Nanobody mutations at the interface with replication factor A protein 3

The target is replication factor A protein 3 from Petrosaviidae.

Target sequence: MDTSSPAAIVNGEILNKFVGRRVRTVVQVQRNEGGMVFGQSTDGHQLTIKSAMDIPVSHFMEVYGIAEHNQTIRAEVCTDFGPNFDAKAFDGLCKLANDKFKHLFL

Starting nanobody, numbered sequentially rather than by an antibody scheme: QLQLVESGGGLVQAGGSMRLSCAASRNILVASVGWHRQAPGKQRELVAKIVLTLIGYADSVKGRFTISRDNTKNTVYLQMNSLKVEDTAVYYCAASDVSSETLYWGQGTQVTVSS

Predicted starting complex, target first:
């Protein structure tokens, strides 16, 4: 598994700026349906994850994949982080990772 | 606040293997957790880091060392294989709390590789 390749760390607010590019994000699962996950980003946006594996409702899932239009990601790797996840810390990480000072923390 | 305790160090022959553990006092999934090492007379250097599923290694250890995390135990591991004498150092676990912008350090564990 190679999730270490460069990918922008994004939340729902900025996902649309990365259409066509590889991204890494976290969603809380709201519904599983036939290889798709419908979930809420850490900042409250509705996201659709294609080619996802079933993850228990209310669990947080990291998605590594290609951003598409309409708040959609085609998943390459999904990782179940369980029901407890610090969503506010993740949004802070997104801001830091997309700031010119990202090298000071990562 | 965040406490880190390293364990697993000791004496090992060159070519051998060793696994270090870093136990955290709370969940560290979003934290950037790294292993650093300091050989006598040298500056401390980053060896490996993990945040979410993102993993990075120093060139000097790529292919020999593996970092991993067990979220149920709030523990990060460093598996060190094919050890060389130049890997001898005190190994420190460090974690950054993004929300407070604070870097927390453990007390370190000695790794000694003999020829």
């Amino acid at each position: 598994m190679d999730t270490s390749s460069p990918a922008a760390i994004v939340n729902g607010e900025i996902l649309n700026k990365f259409v066509g590019r590889r991204v890494r994000t976290v969603v809380q699962v709201q519904r599983n349906e036939g290889g798709m996950v419908f979930g809420q980003s850490t900042d409250g946006h509705q996201l659709t994850i294609k080619s996802a594996m079933d993850i228990p409702v209310s669990h947080f899932m990291e998605v590594y994949g290609i951003a598409e239009h309409n708040q959609t990601i085609r998943a390459e790797v999904c990782t179940d982080f369980g029901p407890n996840f610090d969503a506010k810390a993740f949004d802070g990480l997104c801001k830091l990772a997309n700031d010119k000072f990202k090298h000071l923390f990562l | 606040q965040l406490q880190l305790v390293e364990s697993g160090g000791g004496l090992v022959q060159a070519g051998g293997s060793m696994r270090l553990s870093c136990a955290a006092s709370r969940n560290i999934l979003v934290a950037s957790v790294g292993w650093h090492r300091q050989a006598p007379g040298k500056q401390r250097e980053l060896v490996a880091k993990i945040v979410l599923t993102l993993i990075g290694y120093a060139d000097s250890v790529k292919g020999r060392f593996t970092i991993s995390r067990d979220n149920t135990k709030n523990t990060v591991y460093l598996q060190m294989n094919s050890l060389k004498v130049e890997d001898t150092a005190v190994y420190y676990c460090a974690a950054s709390d993004v929300s407070s912008e604070t870097l927390y350090w453990g007390q370190g564990t000695q790794v000694t590789v003999s020829s």

Every structure and binding outcome here comes from computation, not from experiment.

1. With the starting nanobody as the reference, what does L52F in CDR2 do? Result: Predicted binding is reduced. Binder L52 sits against a hydrophobic cluster of target residues, F81, F85, F90 and L93, whereas the mutant cannot be placed reliably on the target. Phenylalanine is also hydrophobic, so its larger, flat ring may simply be a poorer fit.

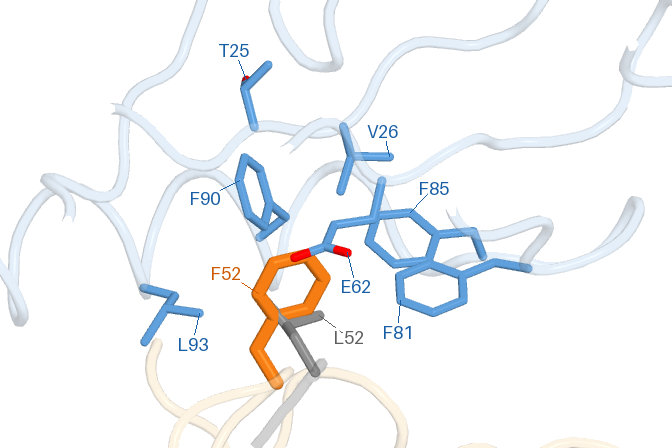
L52F, with the old side chain in gray, the new one in orange and target residues, including F81, F85, F90 and L93, in blue. The close-ups each come from a single predicted structure, whose polar contacts are dashed; the text follows the consensus of the predictions, so the two can differ.

2. How does I55L in CDR2 compare with the reference? Result: Predicted binding is essentially unchanged, and I55 stays. The backbone of binder I55 hydrogen-bonds to target S4, while leucine makes no lasting contact. That bond seems to contribute little on its own.

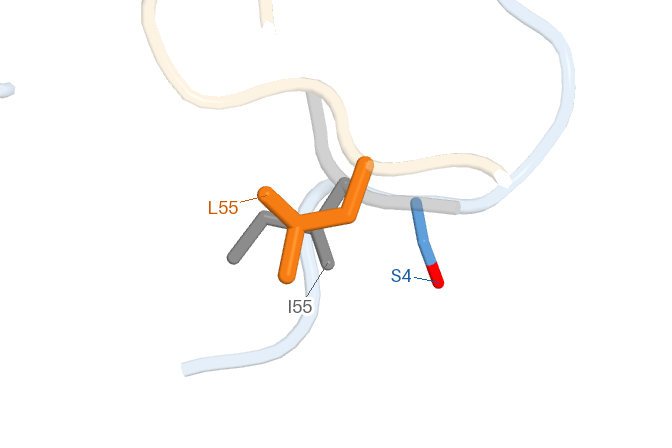
I55L beside target S4.

3. What follows from V51P in CDR2? Result: The mutant is predicted to bind more weakly. Binder V51 rests on target L93, and with proline the binding geometry becomes uncertain. Proline restricts the backbone and lacks an amide hydrogen, so it may distort this part of CDR2.

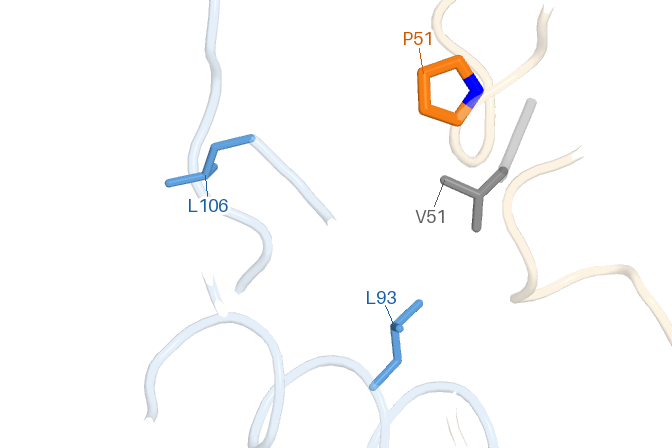
V51P with target L93 and L106.

4. What is the effect of L54F in CDR2? Result: The mutation is predicted to destabilize the complex. Binder L54 lies against target S4, in the loop near the N-terminus. An aromatic ring may be awkward to accommodate there, although the mutant gives no dependable structure to confirm it.

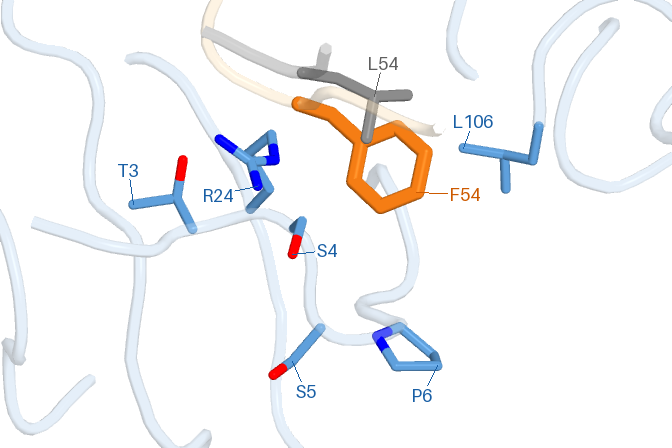
L54F near target T3, S4, S5, P6 and R24.

5. How does V30L/V98L, spanning CDR1 and CDR3, fare? Result: Predicted binding is weaker. In the reference, binder V30 touches target F85, A89 and L93, and binder V98 touches target L93 and L96. The longer leucines may crowd the target helix, but the mutant's placement is unresolved and neither mutation can be blamed separately.

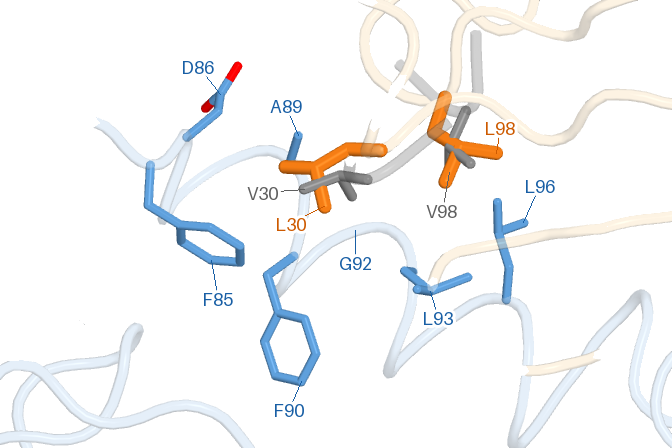
V30L/V98L with target residues including F85, A89, L93 and L96.

6. What does S32P in CDR1 do? Result: Predicted binding is greatly improved, and this mutant becomes the reference. Binder S32 only grazes target F105 and L106, whereas proline packs against them and against L93. Elsewhere, binder V51 reaches target F105, and binder S96 gains a hydrogen bond to the backbone of target L104. A nonpolar ring probably suits this hydrophobic patch better than a hydroxyl does, and it may also steady CDR1.

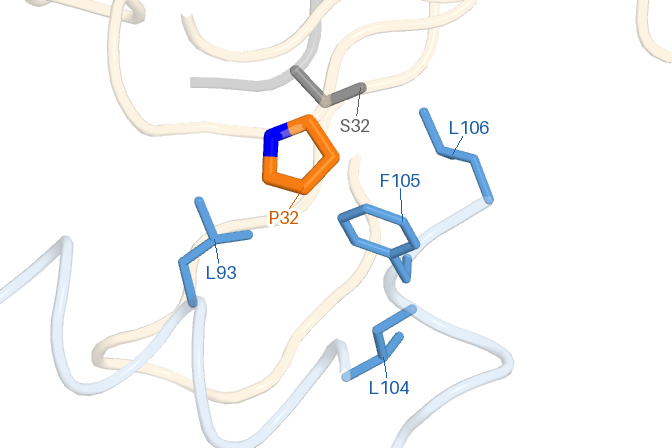
S32P with target L93, L104, F105 and L106.

7. What happens with T53F in CDR2? Result: The mutant is predicted to bind far more weakly. Binder T53 hydrogen-bonds through its side chain to target T3, R24 and E62, and through its backbone to T3 and E62. It also nestles against target E62, T79 and F81. Phenylalanine removes the hydroxyl and adds bulk, which plausibly explains why no reliable bound arrangement emerges.

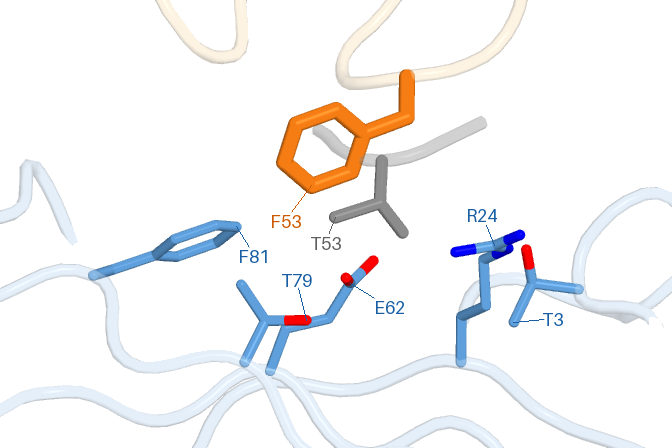
T53F among target T3, R24, E62, T79 and F81.

8. How does S96V/S99T in CDR3 compare with the reference? Result: Predicted binding is stronger, so both mutations join S32P in the reference. Binder position 96 trades its contact with target L104, including the hydrogen bond to that backbone, for packing against F105. Binder S99 has no persistent partner, while T99 brushes target A89, and binder V51 loses touch with target F105. Valine against an aromatic ring is a plausible source of the gain, but the two mutations are not tested apart.

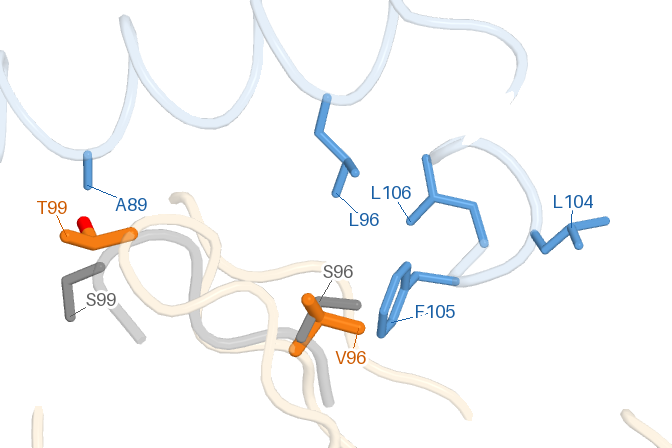
S96V/S99T with target A89, L96, L104, F105 and L106.

9. What is the effect of T53V in CDR2? Result: Predicted binding is sharply reduced, and the mutant has no well-defined position on the target. Valine is nearly the same shape as threonine, with a methyl in place of the hydroxyl. This suggests that the hydroxyl's bonds to target T3, R24 and E62 matter, and that matching the size is not enough.

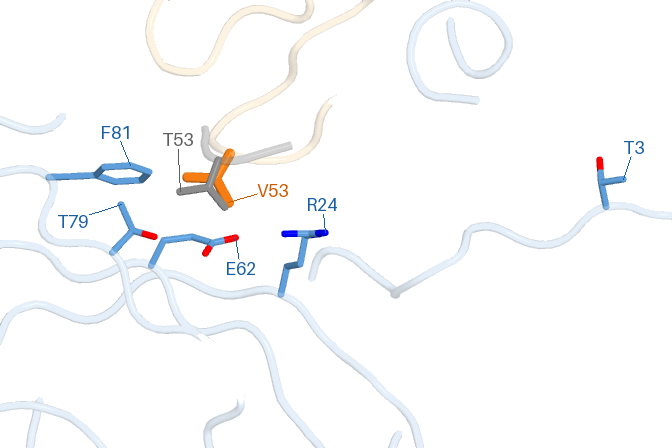
T53V among target T3, R24, E62, T79 and F81.

10. What does L52F do in the current reference? Result: It is predicted to destabilize the complex severely. Binder F52 keeps leucine's partners, target F81, F85, F90 and L93, and adds V26 and E62. However, the backbone of binder T53 loses its hydrogen bonds to target T3 and E62, and binder V30 comes off target L93. The ring appears to make its extra contacts by displacing its neighbors.

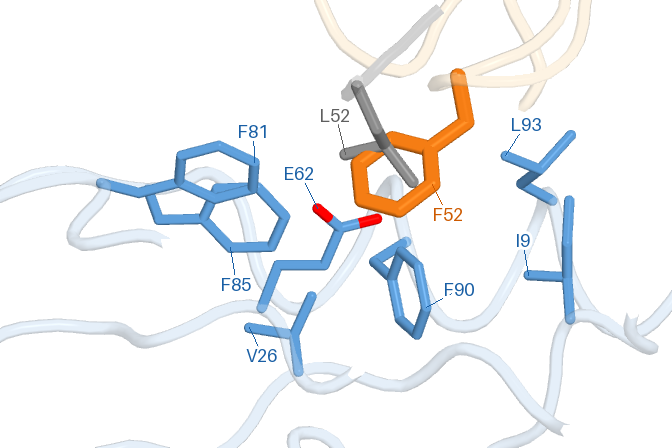
L52F with target residues including V26, E62, F81, F85, F90 and L93.

11. How does V51W in CDR2 fare? Result: Predicted binding is much weaker. Tryptophan retains valine's contact with target L93 and extends to I9 and F90. Meanwhile, binder V30 and L52 separate from target L93, and the backbone of binder T53 no longer bonds to target E62. Here too, added bulk seems to pry the surrounding interface apart.

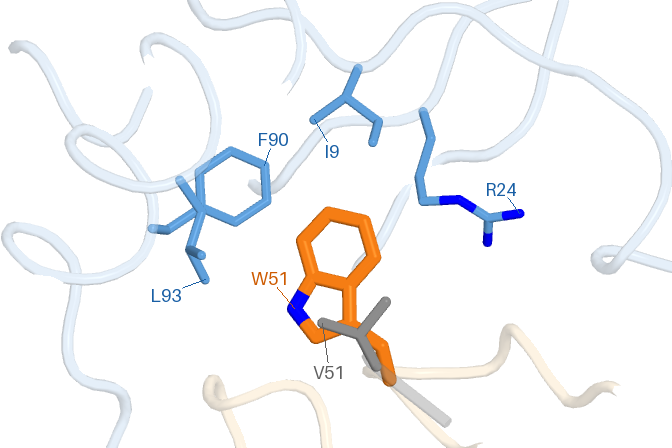
V51W with target I9, R24, F90 and L93.

12. What follows from L52P in CDR2? Result: The mutation is predicted to diminish binding greatly. No trustworthy model of the complex is obtained. Proline probably cannot reach into target F81, F85, F90 and L93 as leucine does, and it may also bend the backbone next to binder T53.

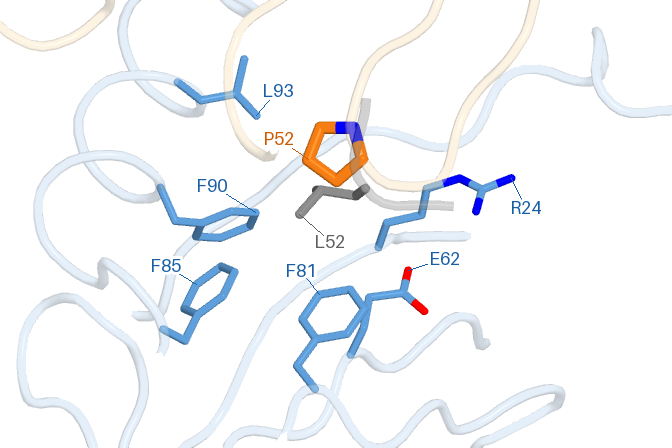
L52P with target R24, E62, F81, F85, F90 and L93.

13. What happens with A31D in CDR1? Result: The mutant is predicted to bind more tightly and becomes the reference. Neither alanine nor aspartate holds a steady contact with the target, so the contacts do not explain the gain. An effect on loop shape or long-range electrostatics is possible.

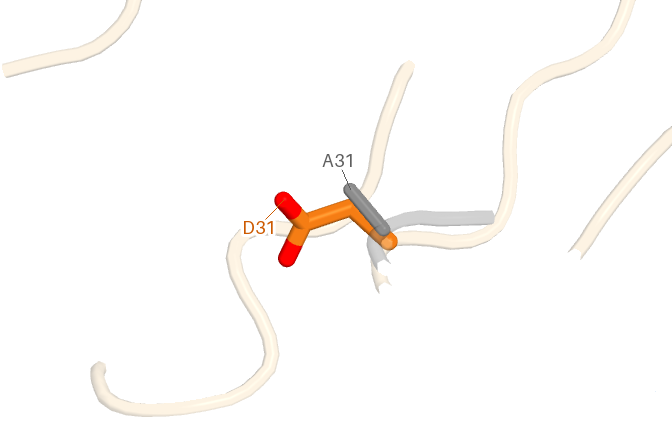
A31D, with no target residue close enough to be drawn.

14. What is the effect of K49R in CDR2? Result: Predicted binding is reduced. In the reference, binder K49 hydrogen-bonds to the backbone of target F105, and arginine does the same. With charge and partner preserved, the cause is unclear, though arginine's broader tip may fit less comfortably.

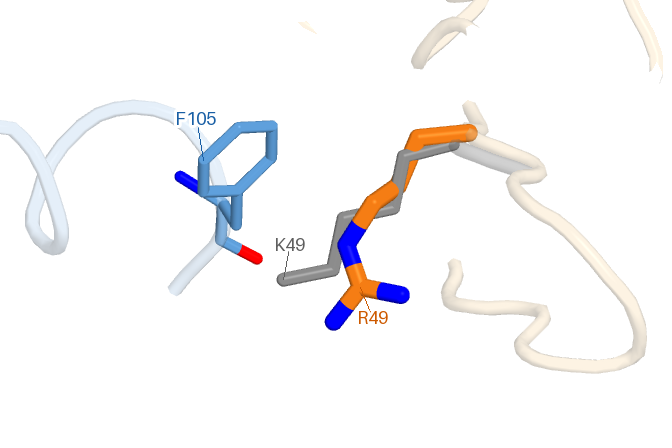
K49R beside target F105.

15. How does V51L/V96L, spanning CDR2 and CDR3, compare with the reference? Result: Predicted binding stays about the same, and the reference keeps its valines. Binder L51 still meets target L93, and binder L96 still meets target F105. Contacts lapse between binder L52 and target L93 and between binder V98 and target G92. Modestly larger aliphatic side chains seem tolerated here, unless opposing effects cancel.

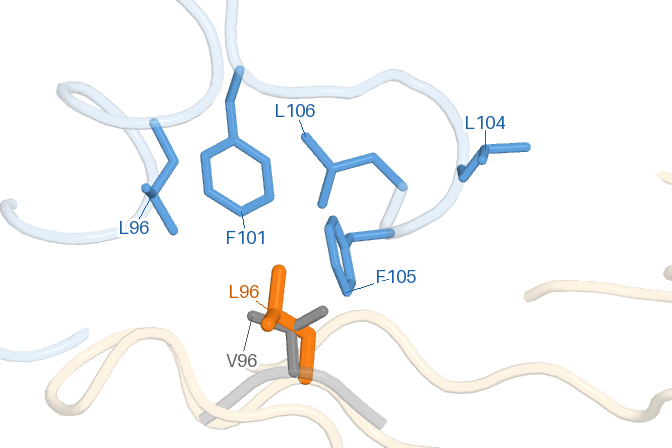
V96L with target L96, F101, L104, F105 and L106.

16. What does L54G/V98A, in CDR2 and CDR3, do? Result: The pair is predicted to diminish binding. Binder L54 now rests on target R24, whereas glycine only skims T3 and R24. Binder V98 covers target A89, G92, L93 and L96, of which alanine keeps just L93. Binder I55 also loses its bond to target S4. New contacts, from binder L52 to target R24 and binder V96 to target L96, apparently fail to offset the lost packing, and either mutation could be responsible.

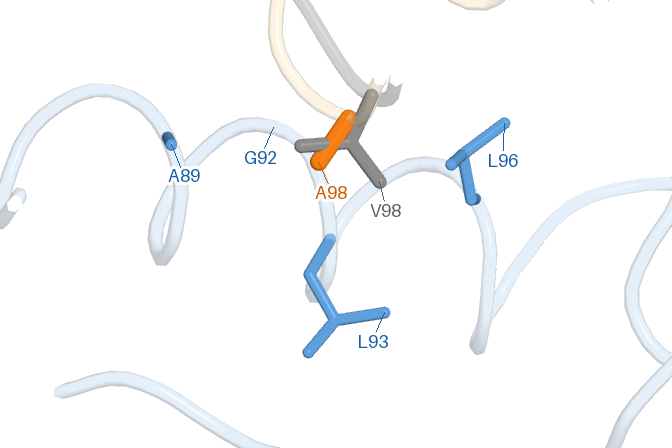
V98A with target A89, G92, L93 and L96.

17. How does L52I/A95S, in CDR2 and CDR3, fare? Result: Predicted binding is far weaker. Isoleucine loses target F85 and picks up E62, while binder T53 loses its hydrogen bonding to target T3 and its backbone bond to E62. Binder S95 lightly touches target F105, where alanine has no stable contact, and binder E101 gains a salt bridge with target K100. Isoleucine's branch near the backbone may disturb T53, although a role for A95S cannot be excluded.

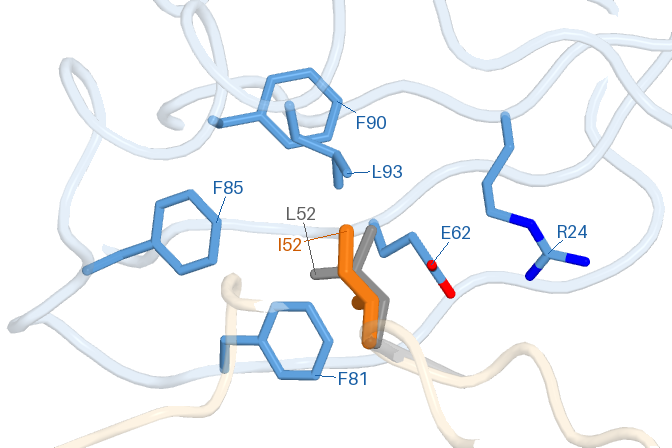
L52I with target R24, E62, F81, F85, F90 and L93.

18. What follows from L54N in CDR2? Result: The mutant is predicted to bind more weakly. Asparagine still lies against target R24, but binder I55 loses its backbone bond to target S4, and binder V98 leaves target G92. Those contacts also disappear without evident cost in mutants 2 and 15, respectively, so they are an incomplete explanation. Leucine may better match the nonpolar stem of the arginine.

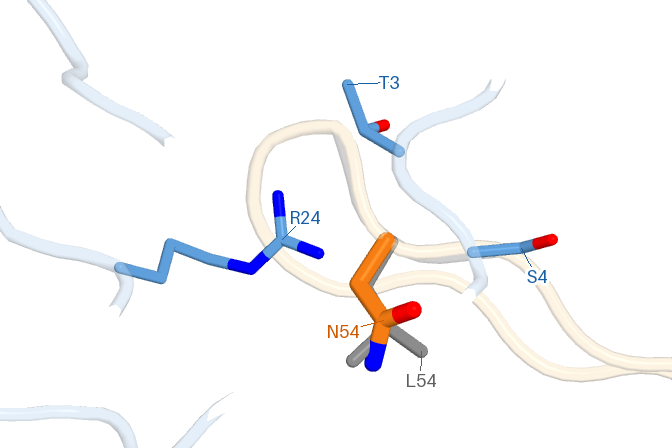
L54N with target T3, S4 and R24.

19. What happens with V98Y/L103V in CDR3? Result: The pair is predicted to destabilize the complex strongly. Tyrosine keeps target G92, L93 and L96 but exchanges A89 for F101. Binder position 103 shifts from target F105 to F101 and L104, and binder E101 forms a salt bridge with target K100. CDR3 may be settling into a less favorable position, but the effects of the two mutations cannot be separated.

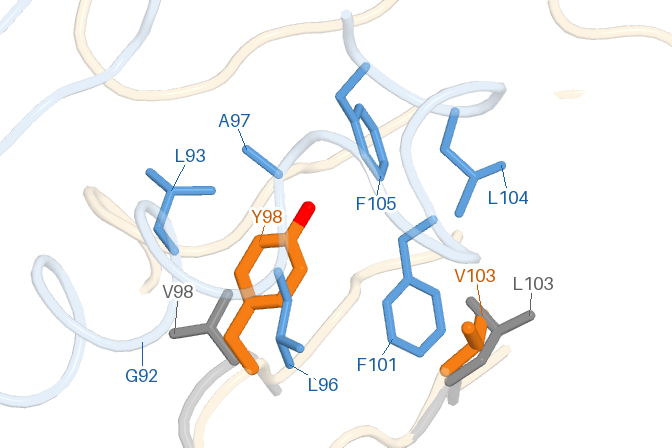
V98Y/L103V with target residues including G92, L93, L96, F101, L104 and F105.

The best design overall is mutant 13, which carries A31D/S32P/S96V/S99T. It is predicted to bind far more tightly than the starting nanobody, and its interface is modelled with confidence.

Final sequence: QLQLVESGGGLVQAGGSMRLSCAASRNILVDPVGWHRQAPGKQRELVAKIVLTLIGYADSVKGRFTISRDNTKNTVYLQMNSLKVEDTAVYYCAAVDVTSETLYWGQGTQVTVSS

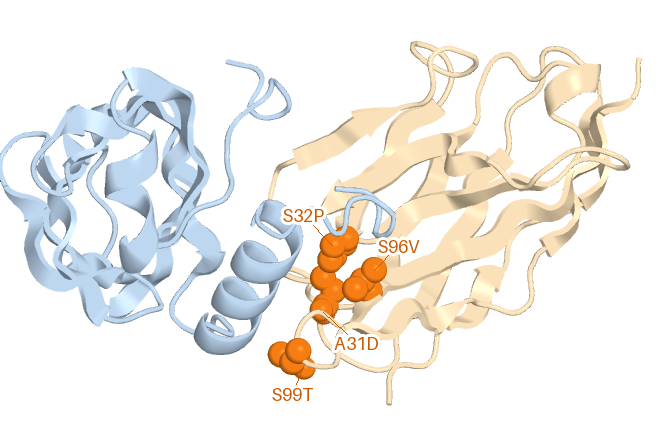
The whole final complex, with the target in pale blue, the binder in pale orange and the side chains of A31D/S32P/S96V/S99T as orange spheres.

Against this target, the predictions favor compact nonpolar side chains arranged beside a precise polar anchor. The anchor is binder T53, whose hydroxyl bonds to target T3, R24 and E62. Next to it, leucine is the preferred residue at binder position 52, filling the cluster of target F81, F85, F90 and L93, which binder L29 and V30 also help cover.

Along the target's helix and C-terminal tail, the models favor proline at binder position 32, against target L93, F105 and L106. Medium-sized aliphatic residues surround it: binder V51 and V98 on the helix, and V96 and L103 on target F105. Lysine is preferred to arginine at binder position 49, leucine does best of the residues tried at 54, and aspartate helps at 31 without a steady contact.

The predictions argue against aromatic residues at binder positions 51 to 54, proline at 51 or 52, and losing the hydroxyl at 53. Replacing V98 also looks risky, though it is tested only alongside other mutations. Extra contacts are not expected to help when they come at the expense of the hydrogen bonds around binder T53.